Biochemist: The target is a C_GCAxxG_C_C family protein from Bacteroidia, possibly just one domain of it. Its helical site mixes greasy and small side chains with charged and polar ones. How does a binder cover the former without stranding the latter away from water?

The target sequence is: MGKKLKRRDFIGWAGALAAGSFMLGACFRDKETGKSTAGDKIEENRAMPRDLVFTLLDQKVDHYMQLSYNCAQSSYLALEEQFGLKGDQVLKALTPLPGIAERGETCGAVTGPLMVFGLIYGRGKDRLDDWNIYRDSLVPSGKFCRLFEQEFGSTMCRDIQKDKFGRSFDLTNPEDLREFQAADATARCSSVVRKAVRMAAEIILDNTNELL

The starting design, a 93-residue minibinder, is: SNEERRYGLEQVVAIAENLLRFIQQELADARADLAAGRGDPDALRRDIADMEEEIRMLKRYIREIKEALRNGDLDRASEVAMQLIAYLQRLAQ

The predicted pose of the binder on its target:
Amino acid sequence: MGKKLKRRDFIGWAGALAAGSFMLGACFRDKETGKSTAGDKIEENRAMPRDLVFTLLDQKVDHYMQLSYNCAQSSYLALEEQFGLKGDQVLKALTPLPGIAERGETCGAVTGPLMVFGLIYGRGKDRLDDWNIYRDSLVPSGKFCRLFEQEFGSTMCRDIQKDKFGRSFDLTNPEDLREFQAADATARCSSVVRKAVRMAAEIILDNTNELL
Amino acid sequence: SNEERRYGLEQVVAIAENLLRFIQQELADARADLAAGRGDPDALRRDIADMEEEIRMLKRYIREIKEALRNGDLDRASEVAMQLIAYLQRLAQ
């Protein structure tokens, strides 16, 4: 295929995605009739230029981080929306997950994507006795955690904060919380969340073994 | 809401900036091919001219939307975004 045809395809995707984004922001923003399945949305994202997928994910992360200040909910919601997952109860359940109730433990940028992997590769109640689904779900999830550790040195909030800010914060302490928020923490944490969401998305785009 | 409108418009800008970077890379590659004598030079010159126009138009649309967003003028930002979307649809045909 000639370069003009490849460029035309990219332009076509950009135009369609821009139109969709514009229409969702306008007064005509009700959920679309005839909802695609999560499997359909994942395949649609596999057909997109990967740079556009990542651009949309970065925008969603930045938006939800500014709205929520919650890495777990923001990382989850960016992926949920991009891939058409249905999980409002999962989003709500993620509320206390940053740092495991802000104890400086597992980062919300890890727990959010892990819930997404659970939705895509995991088992429900009707298959709860299926050992193989459980064990197989650990392959993409484990890959994600290894990539995260390679990039940031740890999955623990306290360690990532020490690397980014020179200290860790006890975010259950009101003074530490004020200092964390004042230290441009949203921007620095958003960088971690964007990278984590991109790692998770790349695994999803590459792995065709979803159980949706 | 105005927050939802702003969010949608910011996504439009992000998409347009990604497309701009893609076309800038395609232009650089086409110019390198022409300079090296690779491919059909008349076709490359036509593609280069088209990409130069697309880059100019994208930069203008992006600049105008971003300026309107900075000014809080969501109606103006929406107007330019619709023009950008229509432009992209014509190019893709």

Structural biologist: Its first and third helices cover the target's nonpolar stretch from F10 to F22, while acidic side chains meet the target's K3, K4 and R7. All structures and binding effects here are computed, not measured.

Biochemist: Each step edits the best binder so far, the parent. Does D50E, in the second helix, improve binding?

Structural biologist: No, predicted binding is on a par. The longer acid trades a salt bridge with the target's K4 for one with R7, apparently an even exchange. The parent stays.

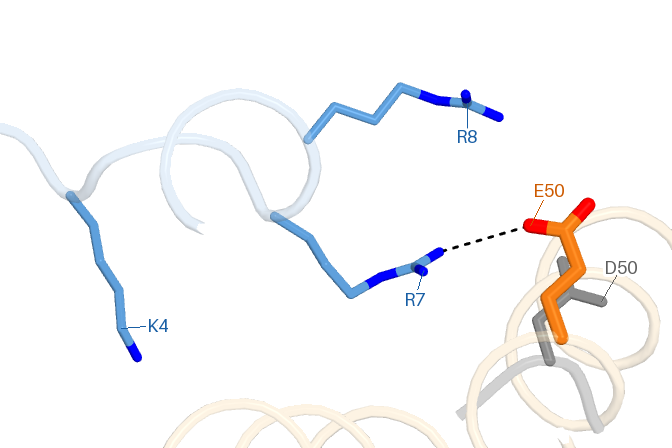
D50E near the target's K4, R7 and R8, with the old side chain gray, the new one orange and target residues blue. Each close-up shows one of several predicted models, with close polar atoms joined by dashes; the description keeps to bonds found in a majority of the models.

Biochemist: Is the L91Q variant, in the third helix, going to bind worse?

Structural biologist: No, about equally in the prediction. Glutamine rests against the target's I11 as leucine does, perhaps through its methylenes, while salt bridges elsewhere shift from the target's K3 to K4. Leucine is retained.

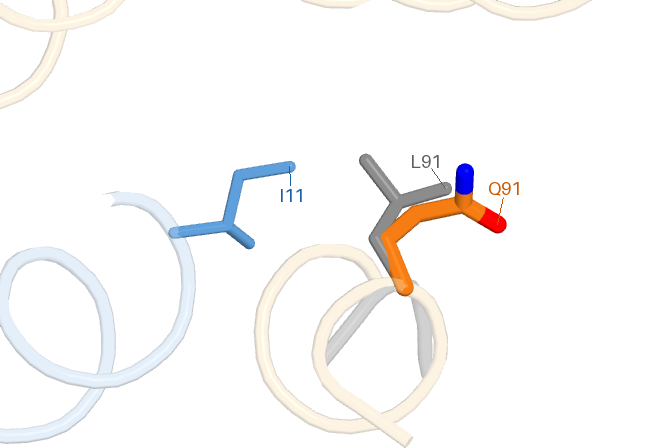
L91Q beside the target's I11.

Biochemist: Does N18H, in the first helix, damage the interface?

Structural biologist: No, it likely benefits binding. Asparagine lies against the target's D51, L52 and T55, hydrogen bonding to T55 and the D51 backbone. Histidine still bonds to both and also reaches the target's F10, so its ring plausibly adds packing while satisfying polar partners. The binder's Y7 also gains a hydrogen bond to the target's E81. This becomes the parent.

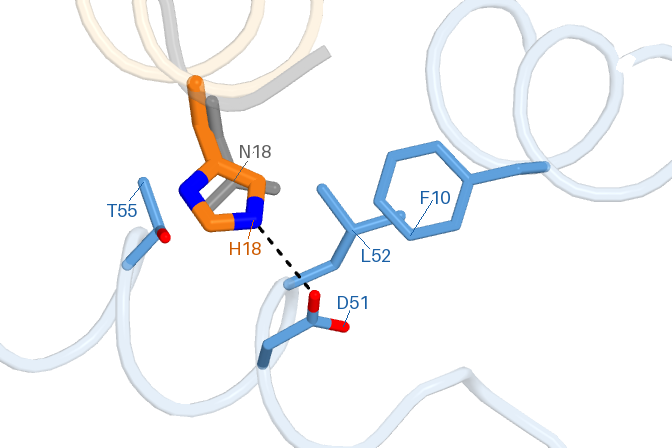
N18H among the target's F10, D51, L52 and T55.

Biochemist: Which direction does affinity move with E10N, also in the first helix?

Structural biologist: Downward, in the model. Glutamate only grazes the target's Q59 and H63. The variant gains a backbone hydrogen bond to Q59, but the binder's Q11 loses its bond to the target's S21, and H18 leaves the target's F10. Those shifts may outweigh the gain, and the edit is dropped.

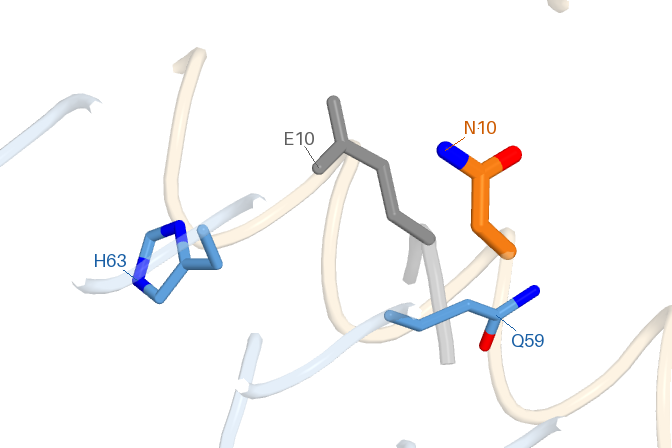
E10N near the target's Q59 and H63.

Biochemist: What is the expected affinity change for E10G?

Structural biologist: A predicted decrease. The same backbone bond to the target's Q59 appears, and the binder's Q11 again loses its bond to S21, suggesting a shared disturbance next door. Glycine also tends to loosen helices. E10 stays.

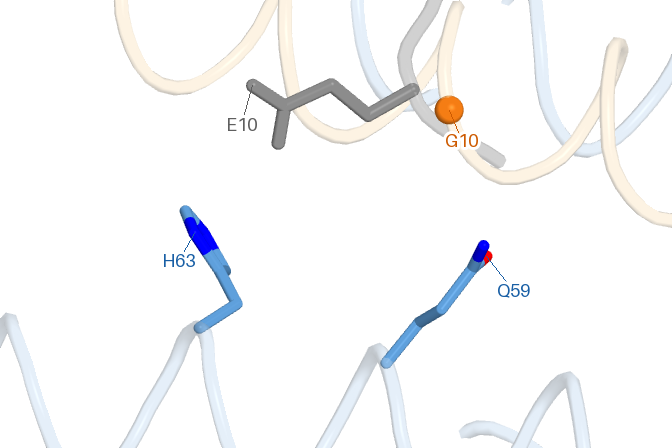
E10G near the target's Q59 and H63.

Biochemist: Does I85N, in the third helix, improve on the parent?

Structural biologist: No, predicted binding declines sharply. Isoleucine nestles against the target's A18, A19 and F22, whereas asparagine merely brushes G15 and A19. That patch offers an amide little to bond with, so lost hydrophobic packing is the likely cause. I85 is kept.

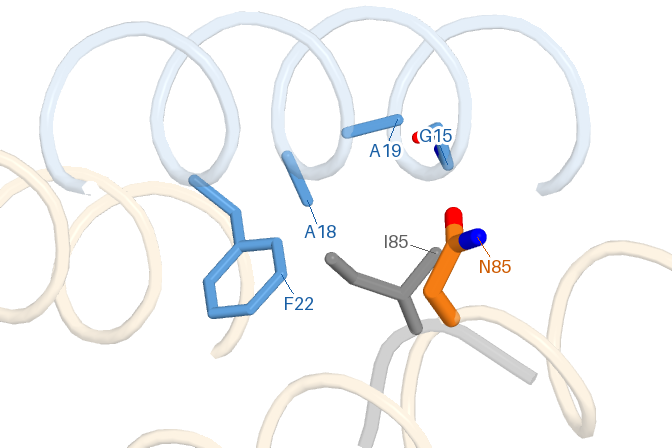
I85N facing the target's G15, A18, A19 and F22.

Biochemist: Is the Q11L variant, in the first helix, going to bind worse?

Structural biologist: No, it is predicted to bind better. Glutamine hydrogen bonds to the target's S21 and the L56 backbone. Leucine gives up those bonds but fits against S21, L56 and Q59, and the binder's Y7 gains packing with the target's L24 and E81. Burying a nonpolar side chain here seems worth more than the bonds. The parent now carries N18H and Q11L.

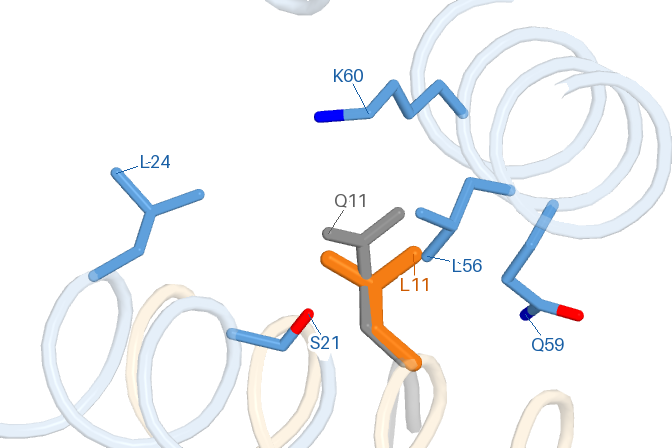
Q11L among the target's S21, L24, L56, Q59 and K60.

Biochemist: Does M51L, in the second helix, damage the interface?

Structural biologist: No, binding likely holds. Both side chains lean on the target's R7, whose aliphatic stalk can presumably accommodate either. Methionine remains.

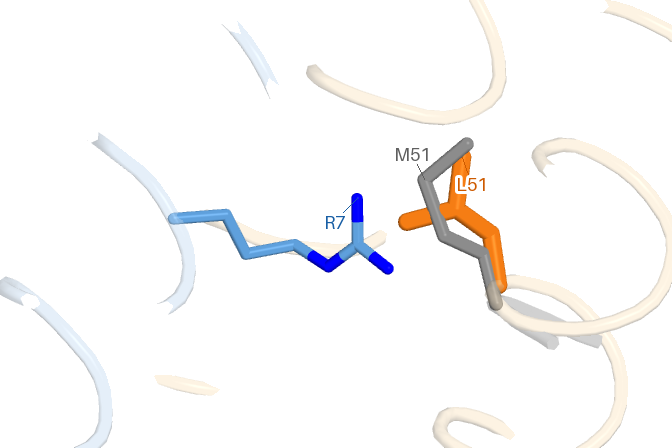
M51L beside the target's R7.

Biochemist: Which way does affinity move with E10N on this newer parent?

Structural biologist: Nowhere; the prediction stays put. Either residue just skims the target's Q59. The earlier penalty may have depended on the binder's Q11, whose hydrogen bond is no longer there to lose. The parent is unchanged.

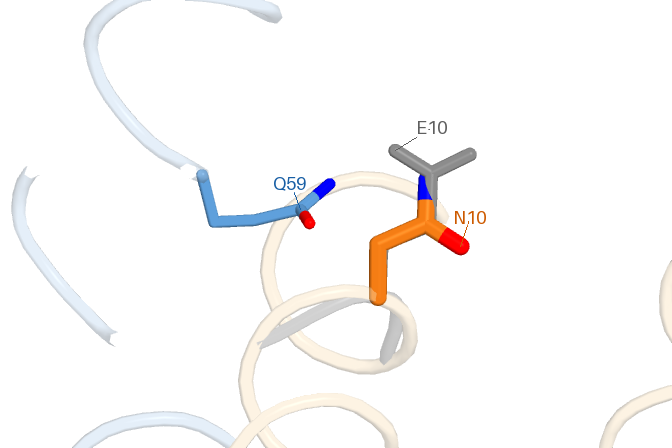
E10N near the target's Q59.

Biochemist: What change is expected for A81V, in the third helix?

Structural biologist: None to speak of in the computed affinity. Alanine already touches the target's F22, and so does valine, whose extra bulk finds no new partner. Alanine stays.

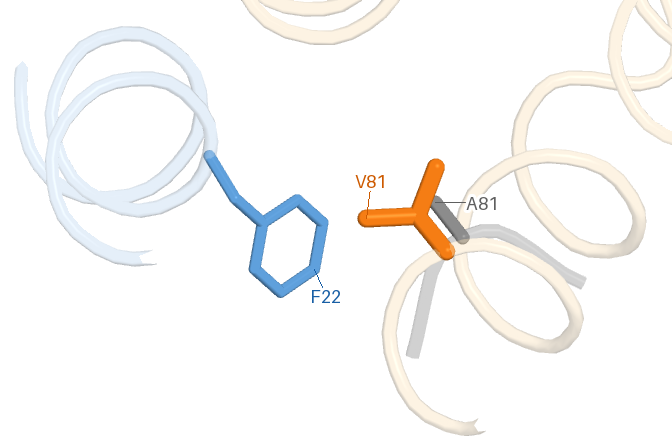
A81V beside the target's F22.

Biochemist: Does L11I improve binding?

Structural biologist: No, modelled binding falls steeply. Leucine spans the target's S21, L56 and Q59, but isoleucine keeps only S21, and packing by the binder's L19 and I23 also thins. Isoleucine branches nearer the backbone than leucine or glutamine, which probably gives it the wrong shape to reach across. L11 stays.

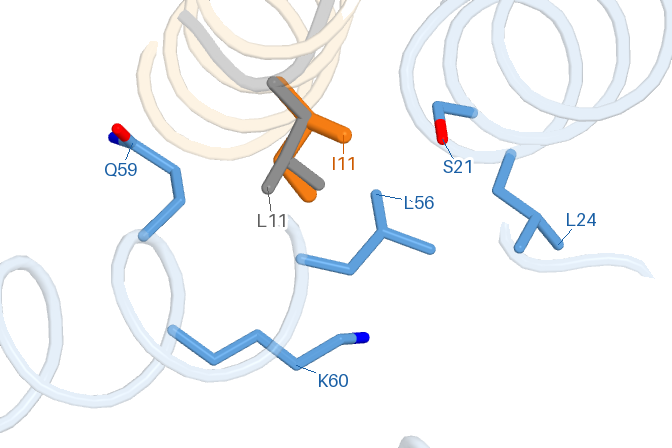
L11I among the target's S21, L24, L56, Q59 and K60.

Biochemist: Is D50E going to bind worse on the present parent?

Structural biologist: No, about equally, by prediction. Here aspartate hardly reaches the target's R7, while glutamate forms salt bridges with K4 and R7. Competition from water may explain why they add so little. The edit is not kept.

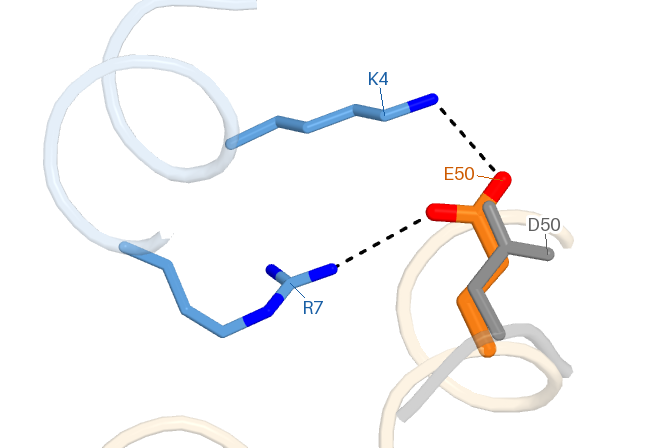
D50E near the target's K4 and R7.

Biochemist: Does R70A, in the second helix, harm the interface?

Structural biologist: No, binding likely holds. Neither residue makes lasting contact with the target, so there is little to lose. The parent stands.

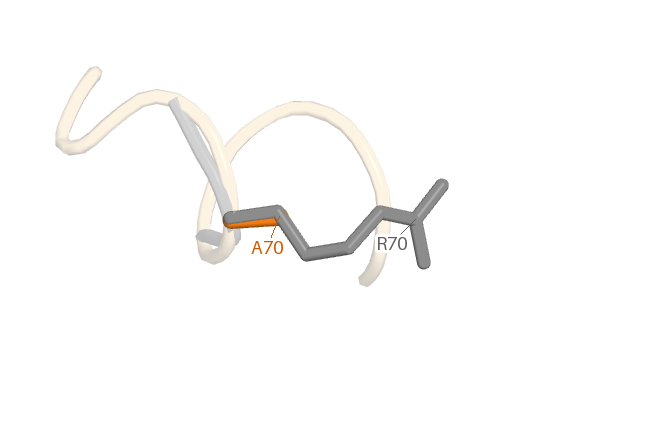
R70A, with no target residue close enough to draw.

Biochemist: Which direction does affinity move with A14P, in the first helix?

Structural biologist: Far downward, in the prediction. Proline touches the target's Q59 as alanine does, but lacks the amide hydrogen a helix needs. Distortion would explain losses along the helix: the binder's Y7 and V12 leave the target's L24 and A18, respectively, and H18 loses its hydrogen bond to D51. Alanine is retained.

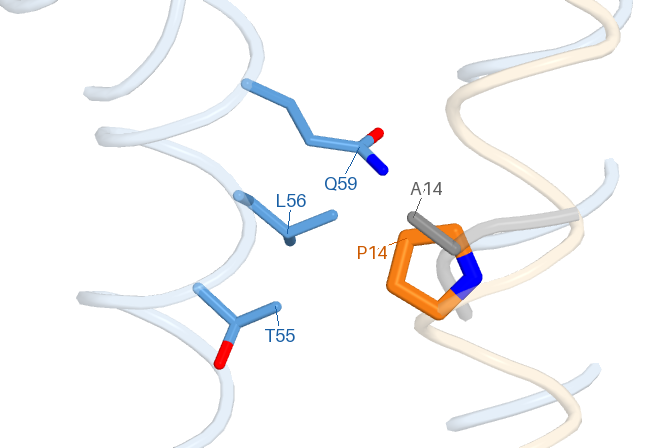
A14P near the target's T55, L56 and Q59.

Biochemist: What is the expected change for D29E, further along that helix?

Structural biologist: Essentially none is predicted. Glutamate turns a glancing contact with the target's K3 into a salt bridge, but that lysine already pairs with the binder's D33 and may have little more to offer. D29 stays.

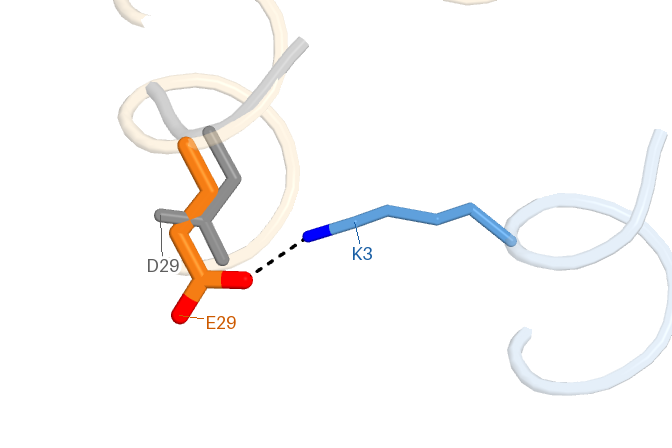
D29E beside the target's K3.

Biochemist: Does Q89E, in the third helix, improve binding?

Structural biologist: No, computed binding is level. Neither residue steadily engages the target, and a new contact between the binder's I23 and the target's R7 brings no evident benefit. Glutamine is kept.

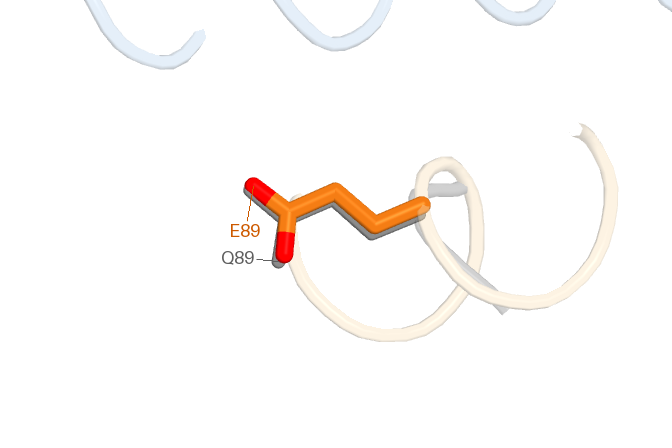
Q89E, with no target residue near enough to draw.

Biochemist: Which design comes out best overall?

Structural biologist: The one carrying N18H and Q11L. It is predicted to bind far better than the start, with a confidently modelled interface.

Its sequence is: SNEERRYGLELVVAIAEHLLRFIQQELADARADLAAGRGDPDALRRDIADMEEEIRMLKRYIREIKEALRNGDLDRASEVAMQLIAYLQRLAQ

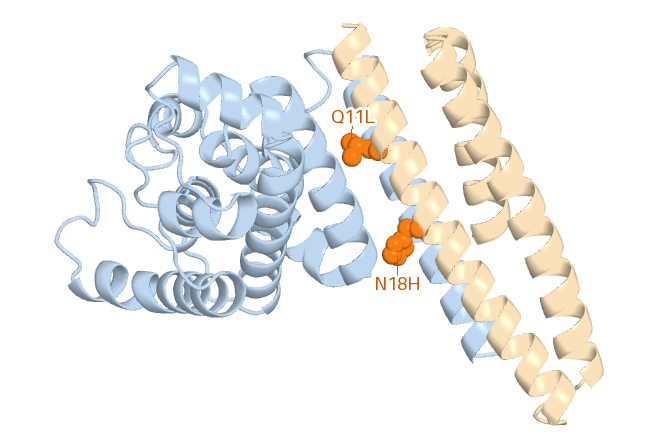
The final complex, target pale blue and binder pale orange, with the side chains changed by N18H and Q11L as orange spheres.

Biochemist: So what does this target want from a binder?

Structural biologist: The predictions favor well-shaped nonpolar side chains at the center: leucine at binder position 11, against the target's S21, L56 and Q59, and isoleucine at 85, against its A18, A19 and F22. At 18 they favor histidine, which combines packing with hydrogen bonds to the target's D51 and T55. The binder's Y7, V12, I15, L19, F22 and L88 supply further packing, though no edit tests them directly.

Extra salt bridges to the target's K3, K4 and R7 bring no clear predicted gain, and binder positions 51, 70, 81, 89 and 91 tolerate the substitutions tried. The predictions argue against a small polar residue at 85, isoleucine's early branch at 11, proline at 14, and asparagine or glycine at 10 while 11 is glutamine.